Just after a proline, in a helix of an RRM domain-containing protein from Candida, sits a phenylalanine: a flat, oily ring with polar and charged residues nearby. That protein is our target, and the binder is a 114-residue nanobody, numbered sequentially along its chain.

Target sequence: MIRTKKTSSVDNQYITTQFLDKMSLSYNFPIVSAKNVSFAASPTQIFETFAPFGHIYQIRHNPQEKGQYFVIYHDLQSAQLAAKELNGVNLEGRYLVTSIYGVDKTKTQ

Starting nanobody: QVQLVESGGGLVQAGGSLRLSCAASGSISRYAKPGWYRQAPGKQRELVAAIYRSGVTRYADSVKGRFTLSRDNAKNTVYLQMNSLKPEDTAVYYCNVQKGSDYWGQGTQVTVSS

Predicted structure:
Amino acid sequence: MIRTKKTSSVDNQYITTQFLDKMSLSYNFPIVSAKNVSFAASPTQIFETFAPFGHIYQIRHNPQEKGQYFVIYHDLQSAQLAAKELNGVNLEGRYLVTSIYGVDKTKTQ
Amino acid sequence: QVQLVESGGGLVQAGGSLRLSCAASGSISRYAKPGWYRQAPGKQRELVAAIYRSGVTRYADSVKGRFTLSRDNAKNTVYLQMNSLKPEDTAVYYCNVQKGSDYWGQGTQVTVSS
């Protein structure tokens, strides 16, 4: 389910790590790590920035690293395209740093 | 070094259409996110439309379905077709491209009368 609301930062620390591992490794949902996200960017603006590249299941804020969000896409092509195209793009005065969330590549082809 | 020249602004009645053009020096296909921003009096500059190298487009919600962004790589030009214009579309429209840094045109005024 696509959601624009975020939980509190304290609640997100533990749940985010477990959720990301489950989505990436168990369900094969690729995840884009978005860093250097301006504090001025609203949840709506963040969604609208990533949505053109494909269907988003959820966006989660990282409570451990300010300005970092994880964008969970339905398919790998969308995530790869978003990570490539949005890296260096300005959002509310800061340039996004985007990449695919780290999956252990020694375990895959 | 990037030079951008906007054209096509003007005065138009509500419901009317305008087409903005932005001619870029060098190859437009090399820029990360050619597009248009606008700034109305007393407001912050906002994204209107952008096109990525892949061809994926993004539009502000307020213009979606009414505005169409296109590019002509042979002419190094980005176009913004603006249909069903409303008074709230009144603003200075700026062309923007990114290649390591942001580059901006001088702006073109669009005024939509009721």
């Amino acid at each position: 389910m696509i959601r624009t609301k975020k939980t509190s930062s304290v609640d997100n620390q533990y749940i985010t790590t477990q959720f990301l591992d489950k989505m990436s490794l168990s369900y094969n949902f690729p995840i884009v790590s978005a860093k250097n996200v301006s504090f001025a960017a609203s949840p709506t603006q963040i969604f609208e920035t990533f949505a053109p590249f494909g269907h988003i299941y959820q966006i989660r804020h990282n409570p451990q690293e300010k300005g970092q969000y994880f964008v969970i896409y339905h398919d790998l092509q969308s995530a790869q395209l978003a990570a490539k195209e949005l890296n260096g793009v300005n959002l509310e005065g800061r340039y996004l740093v985007t990449s695919i969330y780290g999956v252990d590549k020694t375990k895959t082809q | 070094q990037v030079q951008l020249v906007e054209s096509g602004g003007g005065l138009v009645q509500a419901g009317g259409s305008l087409r903005l053009s932005c001619a870029a020096s060098g190859s437009i296909s090399r820029y990360a996110k050619p597009g248009w921003y606008r700034q109305a009096p007393g407001k912050q500059r906002e994204l209107v439309a952008a096109i990525y190298r892949s061809g994926v487009t993004r539009y502000a919600d307020s213009v979606k379905g009414r505005f169409t962004l296109s590019r002509d790589n042979a002419k190094n030009t980005v176009y913004l077709q603006m249909n069903s214009l409303k008074p709230e579309d009144t603003a200075v429209y700026y062309c923007n491209v990114q290649k390591g840094s942001d580059y901006w045109g001088q702006g073109t005024q669009v005024t939509v009368s009721s």

Every structure and outcome here is a computed prediction, and none has been tested at the bench. Each mutant is built on the current lead and compared with it. The first lead is the starting nanobody, which has no reliably predicted position on the target.

## Mutant 1: positions 33, 56 and 57

With K to W at position 33, V to R at 56 and T to D at 57, the target is predicted to find the nanobody a looser partner. Neither version docks convincingly, so contacts cannot explain the drop. The starting design stays.

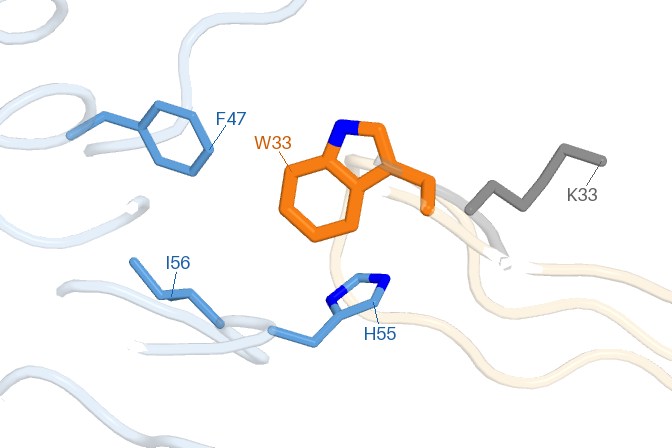
K to W at position 33 near target F47, H55 and I56, with the old binder laid onto the new pose; in close-ups the old side chain is gray, the new one orange and the target blue. Only one of the repeated predictions is pictured each time, with dashes for its possible hydrogen bonds; the text counts only contacts that most of the models share.

## Mutant 2: position 52

Y to M at position 52 comes out worse in the prediction. A flexible chain replaces an aromatic ring in CDR2, but with neither design placed reliably, there is no interaction to blame. The substitution is dropped.

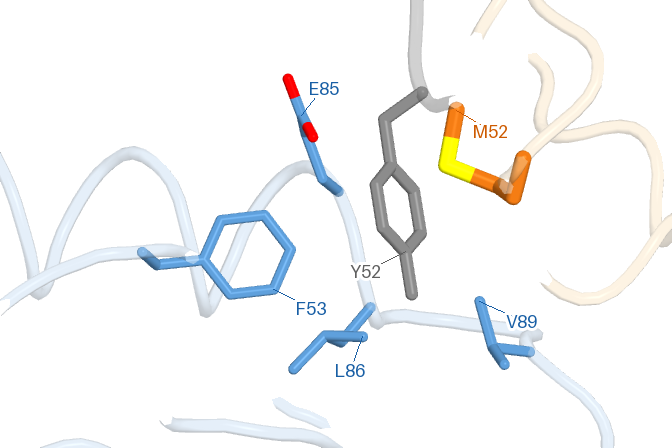
Y to M at position 52, with target F53, E85, L86 and V89.

## Mutant 3: position 100

The binder with G to N at position 100 is predicted to outbind the current lead by a wide margin. A credible complex appears, in which the backbone of N100, in CDR3, hydrogen-bonds to the backbone of target G88. CDR2 lies against the helical target residues P52, F53, E85 and L86.

Glycine could make the same backbone bond, so asparagine may help by making the loop less floppy. This mutant becomes the current lead.

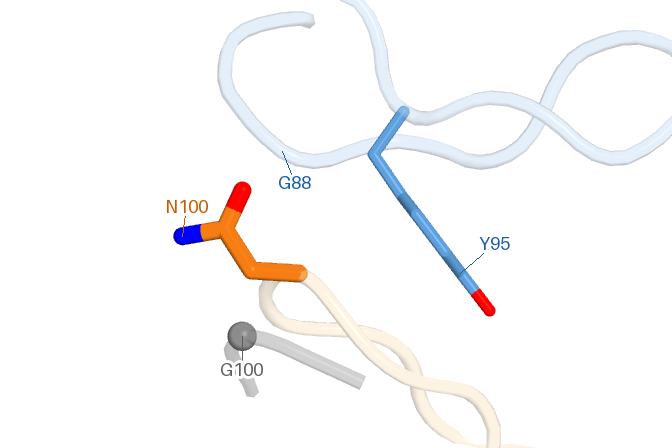
G to N at position 100 beside target G88 and Y95, with the old binder laid onto the new pose.

## Mutant 4: positions 33, 54 and 101

Together, K to Q at position 33, S to A at 54 and S to V at 101 greatly weaken predicted binding. In the lead, K33 of CDR1 rests on target V89, S54 sits against target E85 with a backbone hydrogen bond, and S101 only grazes target Y95. The mutant has no dependable placement, and this result alone cannot divide the blame. The lead stays.

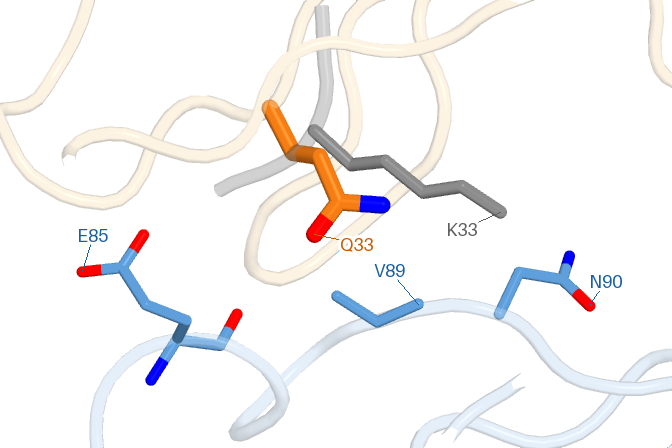
K to Q at position 33, laid onto the lead's pose, with target E85, V89 and N90.

## Mutant 5: position 54

If S to A at position 54 goes in alone, the target is expected to find a much looser partner. The docking becomes uncertain, so this substitution is enough to upset the current lead. The contacts do not say why: alanine lacks serine's hydroxyl, but the hydrogen bond to target E85 involves the backbone. S54 stays for now.

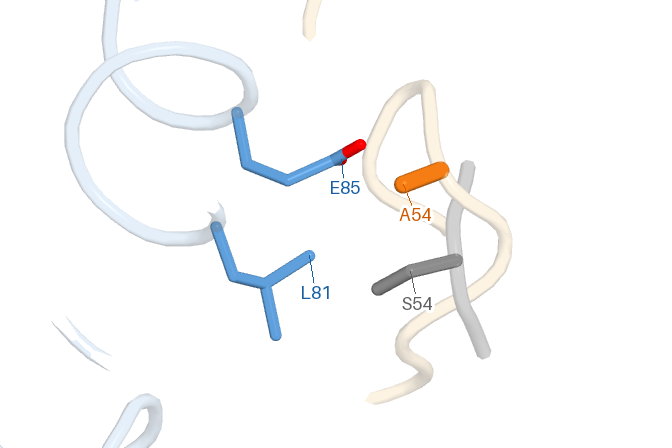
S to A at position 54, with target L81 and E85.

## Mutant 6: position 98

Q to I at position 98 fares far worse than the current lead in the prediction. Q98, in CDR3, lies along target N90 and hydrogen-bonds to its backbone. Isoleucine has no polar side-chain group to offer, which plausibly explains why the complex no longer settles. Glutamine is kept.

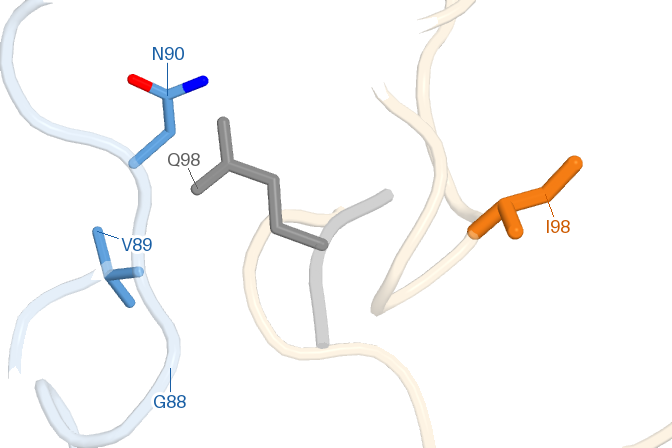
Q to I at position 98, laid onto the lead's pose, with target G88, V89 and N90.

## Mutant 7: positions 52, 56 and 102

The binder with Y to E at position 52, V to A at 56 and D to P at 102 is predicted to fall far short of the current lead. In the lead, Y52 nestles against target F53, E85 and L86, V56 covers target P52 and F53, and D102 hydrogen-bonds to target N90 and Y95.

The mutant puts a negative charge near E85, shrinks a hydrophobic contact and removes hydrogen-bonding groups. Any of these could account for the lost docking, and none is kept.

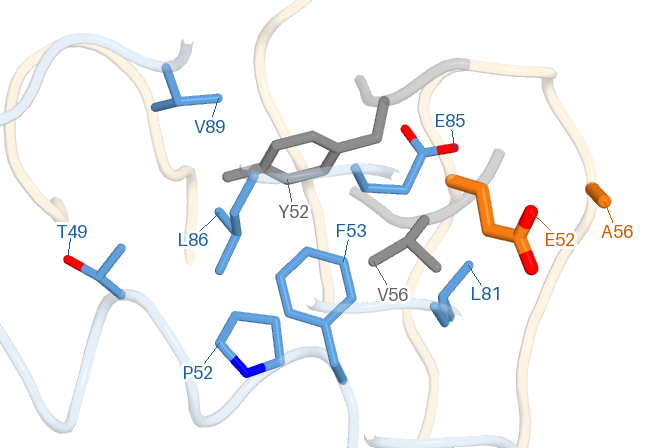
Y to E at position 52 and V to A at 56, with target residues including P52, F53, E85 and L86.

## Mutant 8: positions 52, 54 and 100

Combining Y to K at position 52, S to T at 54 and N to I at 100 sharply weakens modelled binding, leaving no trustworthy complex. Lysine might seem a match for target E85, but it gives up the ring that meets target F53 and L86. The other substitutions add branched side chains where the backbone bonds to target E85 and G88. The effects cannot be separated, and the lead stands.

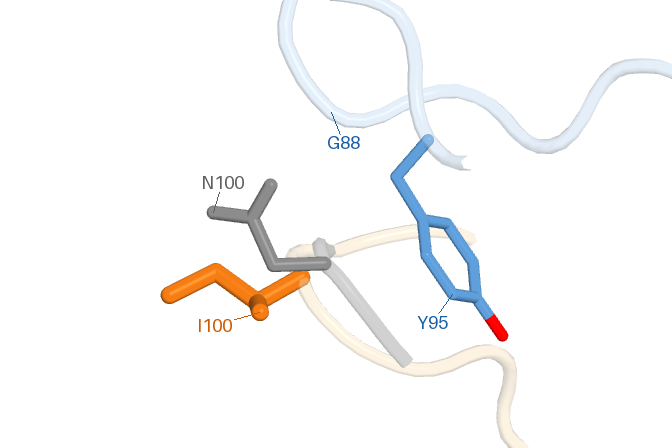
N to I at position 100, laid onto the lead's pose, with target G88 and Y95.

## Mutant 9: positions 52, 99 and 100

Given Y to T at position 52, K to R at 99 and N to V at 100, the nanobody is predicted to be a far looser partner. K99 only brushes target G88, and arginine keeps its charge. The likelier suspects for the uncertain docking are the lost ring at 52 and the branching at 100, though neither is isolated here. All are discarded.

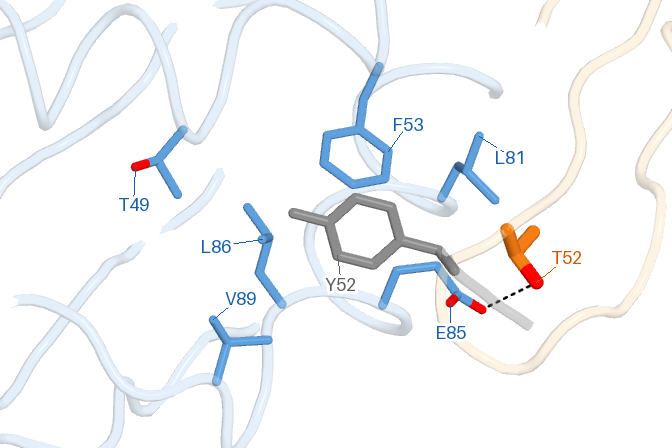
Y to T at position 52, with target residues including F53, E85, L86 and V89.

## Mutant 10: position 102

D to I at position 102 is computed to be far worse than the current lead. D102, in CDR3, fits against target N90 and Y95 and hydrogen-bonds to both, with a backbone bond to Y95 as well. In the mutant, the nanobody docks differently and I102 lands on target T49. The aspartate's polar contacts seem to help fix the binder's orientation, so it stays.

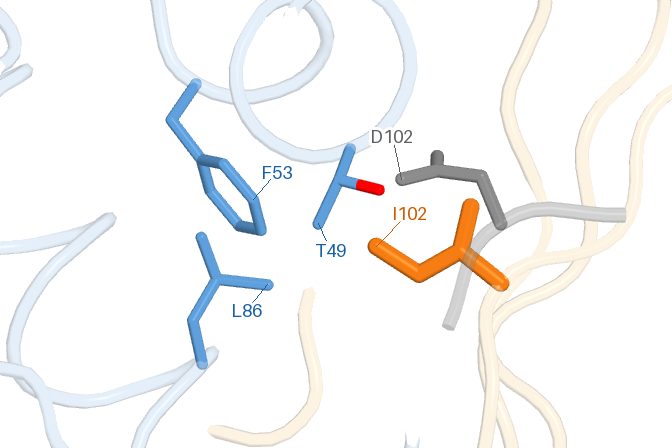
D to I at position 102 near target T49, F53 and L86, with the old binder laid onto the new pose.

## Mutant 11: positions 52, 100 and 102

The binder with Y to V at position 52, N to I at 100 and D to N at 102 badly underperforms the current lead in the prediction, with no clear placement. Asparagine keeps aspartate's shape and could still hydrogen-bond to target N90 and Y95. With the other positions changed too, we cannot tell whether D102's charge matters. The lead is unchanged.

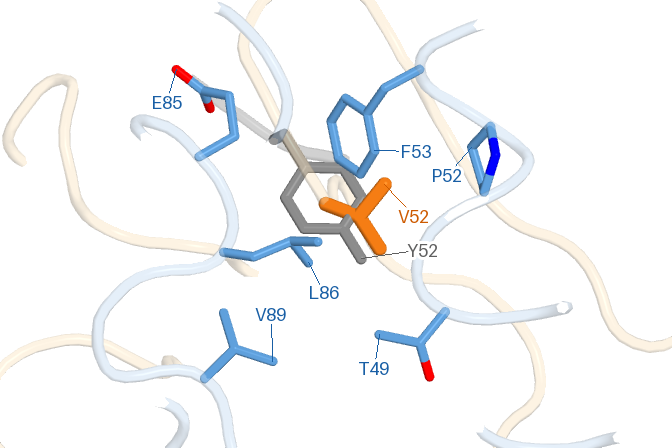
Y to V at position 52, laid onto the lead's pose, with target residues including F53, E85 and L86.

## Mutant 12: position 52

On its own, Y to V at position 52 greatly weakens predicted binding, and the docking is again unresolved. Valine is hydrophobic but short, and probably cannot span target F53, E85 and L86 as the tyrosine ring does. Y52 stays.

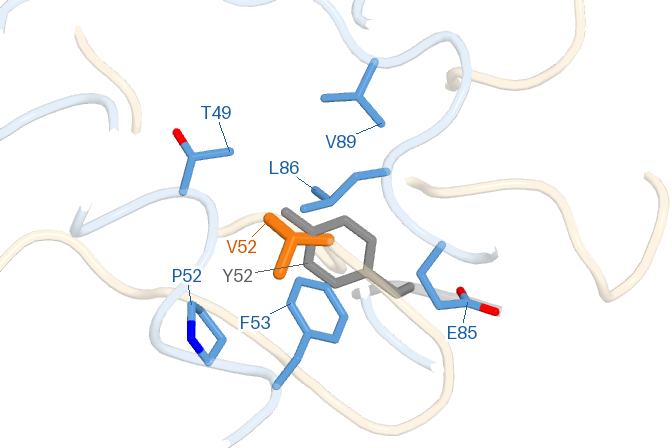
Y to V at position 52, laid onto the lead's pose, with target residues including F53, L86 and V89.

## Mutant 13: position 52

With Y to L at position 52, the target is expected to find a far looser partner. Leucine reaches farther than valine, yet gives no dependable complex either. The surface around target F53 and L86 seems to need more than greasiness, perhaps tyrosine's length and flat face. The lead keeps its ring.

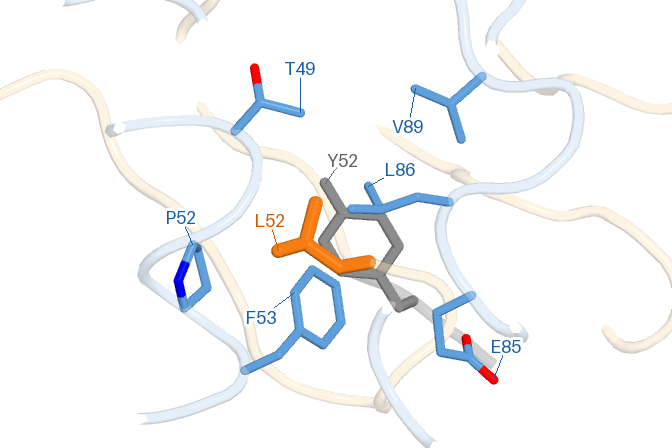
Y to L at position 52, laid onto the lead's pose, with target residues including F53, E85 and L86.

## Mutant 14: positions 32, 33 and 56

A to Y at position 32, K to L at 33 and V to M at 56 together give a far worse prediction, with no settled docking. A32, in CDR1, skims target E85, N87 and V89, so a tyrosine may crowd them. But the mutant also alters the contact of K33 with target V89 and that of V56 with target P52 and F53, leaving the cause open. None is carried forward.

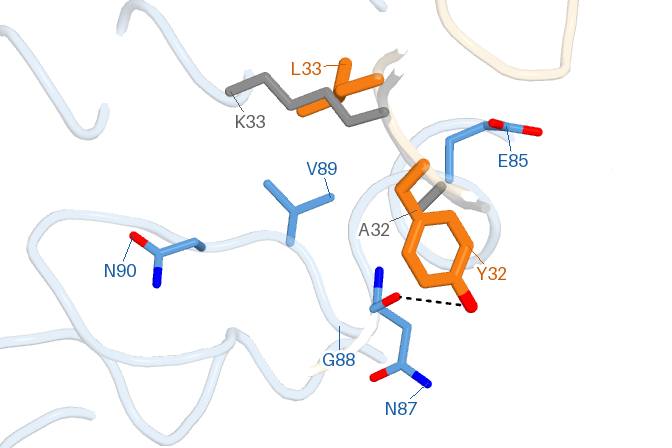
A to Y at position 32 and K to L at 33, with target residues including E85, N87 and V89.

## Mutant 15: position 32

The binder with A to V at position 32 is predicted to roughly match the current lead. Where alanine made only glancing contacts, valine sits properly against target V89. There is evidently room for a little more bulk, but the extra hydrophobic contact brings no clear gain, and the lead keeps A32.

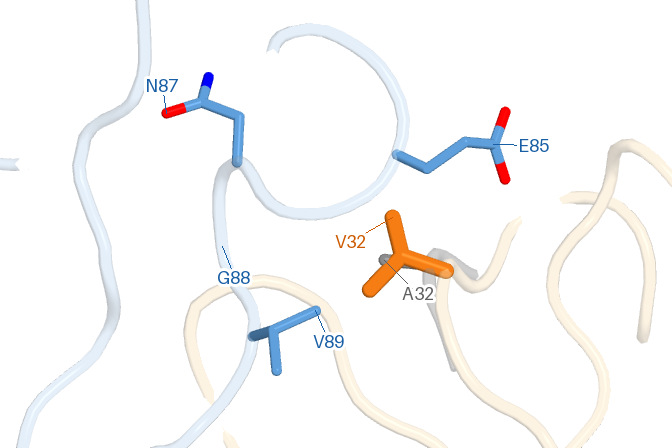
A to V at position 32, with target E85, N87, G88 and V89.

## Mutant 16: position 100

N to I at position 100, now alone, severely weakens modelled binding. The complex loses its definition, including the backbone bond to target G88. Since glycine also does poorly here, a reasonable inference is that the loop needs a particular shape, with glycine too flexible to hold it and branched isoleucine ill suited to adopt it. N100 remains.

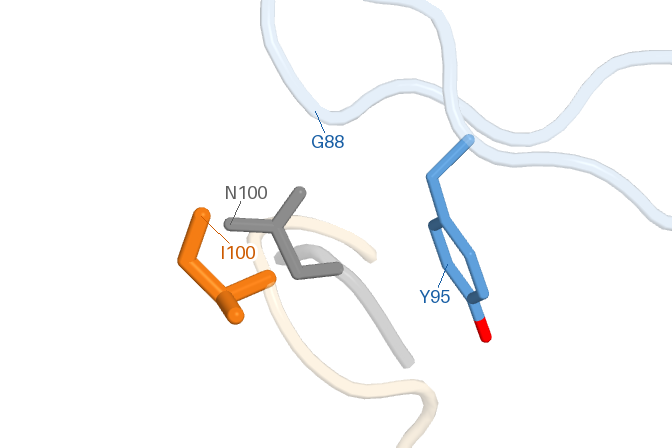
N to I at position 100, with target G88 and Y95.

## Mutant 17: positions 53, 56 and 98

If R to K at position 53, V to L at 56 and Q to Y at 98 are introduced, the predicted partnership is much looser. R53 bonds to target E85 through the backbone, which lysine could also do. Leucine adds bulk against target P52 and F53, and tyrosine replaces the amide that reaches target N90. The docking turns unreliable, with no single culprit, and the lead stays.

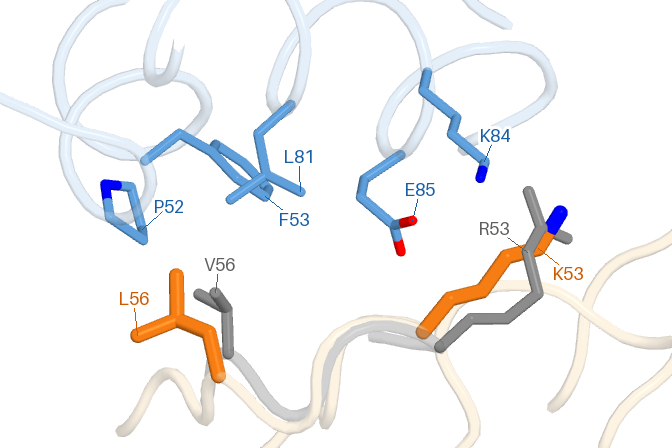
V to L at position 56 and R to K at 53, laid onto the lead's pose, with target residues including P52, F53 and E85.

## Mutant 18: positions 34, 54 and 101

P to L at position 34, S to A at 54 and S to V at 101 come out far better than the current lead in the prediction. The substituted residues themselves show little change in contacts. Position 34, in CDR1, has no lasting contact with the target before or after. A54 keeps the fit and backbone bond to target E85, and V101 still only grazes target Y95.

The gains lie elsewhere. Y52 now also reaches target V89, while R58 in CDR2 forms a salt bridge with target E48 and leans on target P52.

Alanine at 54 was harmful alone, and also alongside V101 and Q33 in mutant 4, so its effect depends on its company. Replacing the rigid proline may let the loops seat differently, but that substitution is never tested alone, and the credit belongs to the set. All three enter the new lead.

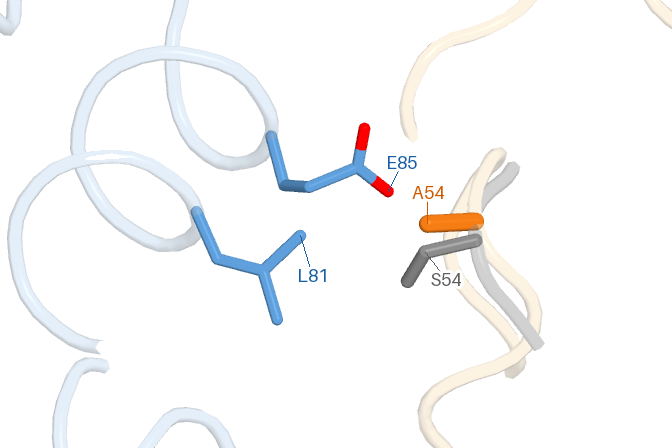
S to A at position 54, with target L81 and E85.

## Mutant 19: position 52

The binder with Y to T at position 52 is predicted to trail the current lead by a long way. Y52 now spans target F53, E85, L86 and V89, and with small, polar threonine no credible complex forms. The reshaped interface apparently still depends on the ring, so tyrosine stays.

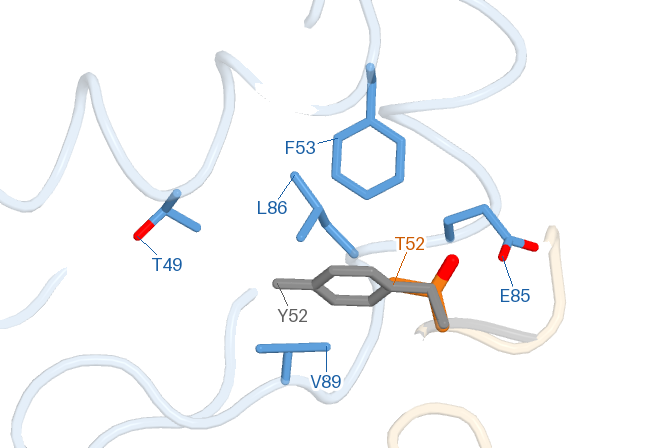
Y to T at position 52, laid onto the lead's pose, with target residues including F53, L86 and V89.

## What this target wants

The best design is mutant 18, carrying L34, A54, N100 and V101. It is predicted to bind far better than the starting nanobody, with a confidently modelled interface.

Final nanobody: QVQLVESGGGLVQAGGSLRLSCAASGSISRYAKLGWYRQAPGKQRELVAAIYRAGVTRYADSVKGRFTLSRDNAKNTVYLQMNSLKPEDTAVYYCNVQKNVDYWGQGTQVTVSS

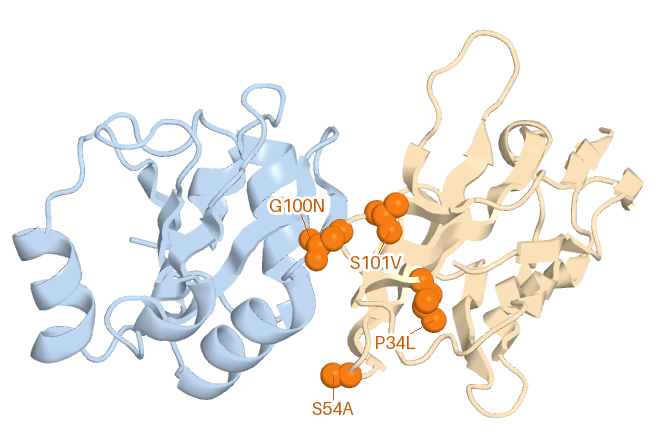
The final complex, with the target pale blue, the binder pale orange and the side chains that differ from the start as orange spheres.

On the helical side of the site, the predictions favor tyrosine at binder position 52, spread over target F53, E85, L86 and V89. Every replacement tried fares worse, though no other aromatic is tested. Around it, compact V56 covers target P52 and F53, positively charged R58 pairs with target E48, and K33 rests on target V89. Positions 53 and 54 hold target E85 through backbone hydrogen bonds.

Along the target's strands and the adjoining loop, the predictions favor a polar CDR3. Q98 and K99 hydrogen-bond to the backbones of target N90 and N87, N100 pairs backbone to backbone with target G88, and D102 bonds to target N90 and Y95.

They argue against small or aliphatic residues at 52, glycine or isoleucine at 100, and trading the polar groups at 98 or 102 for hydrophobic ones. Valine at 32 is tolerated without benefit. Alanine at 54 is favored only together with L34 and V101, so those substitutions are best kept as a set.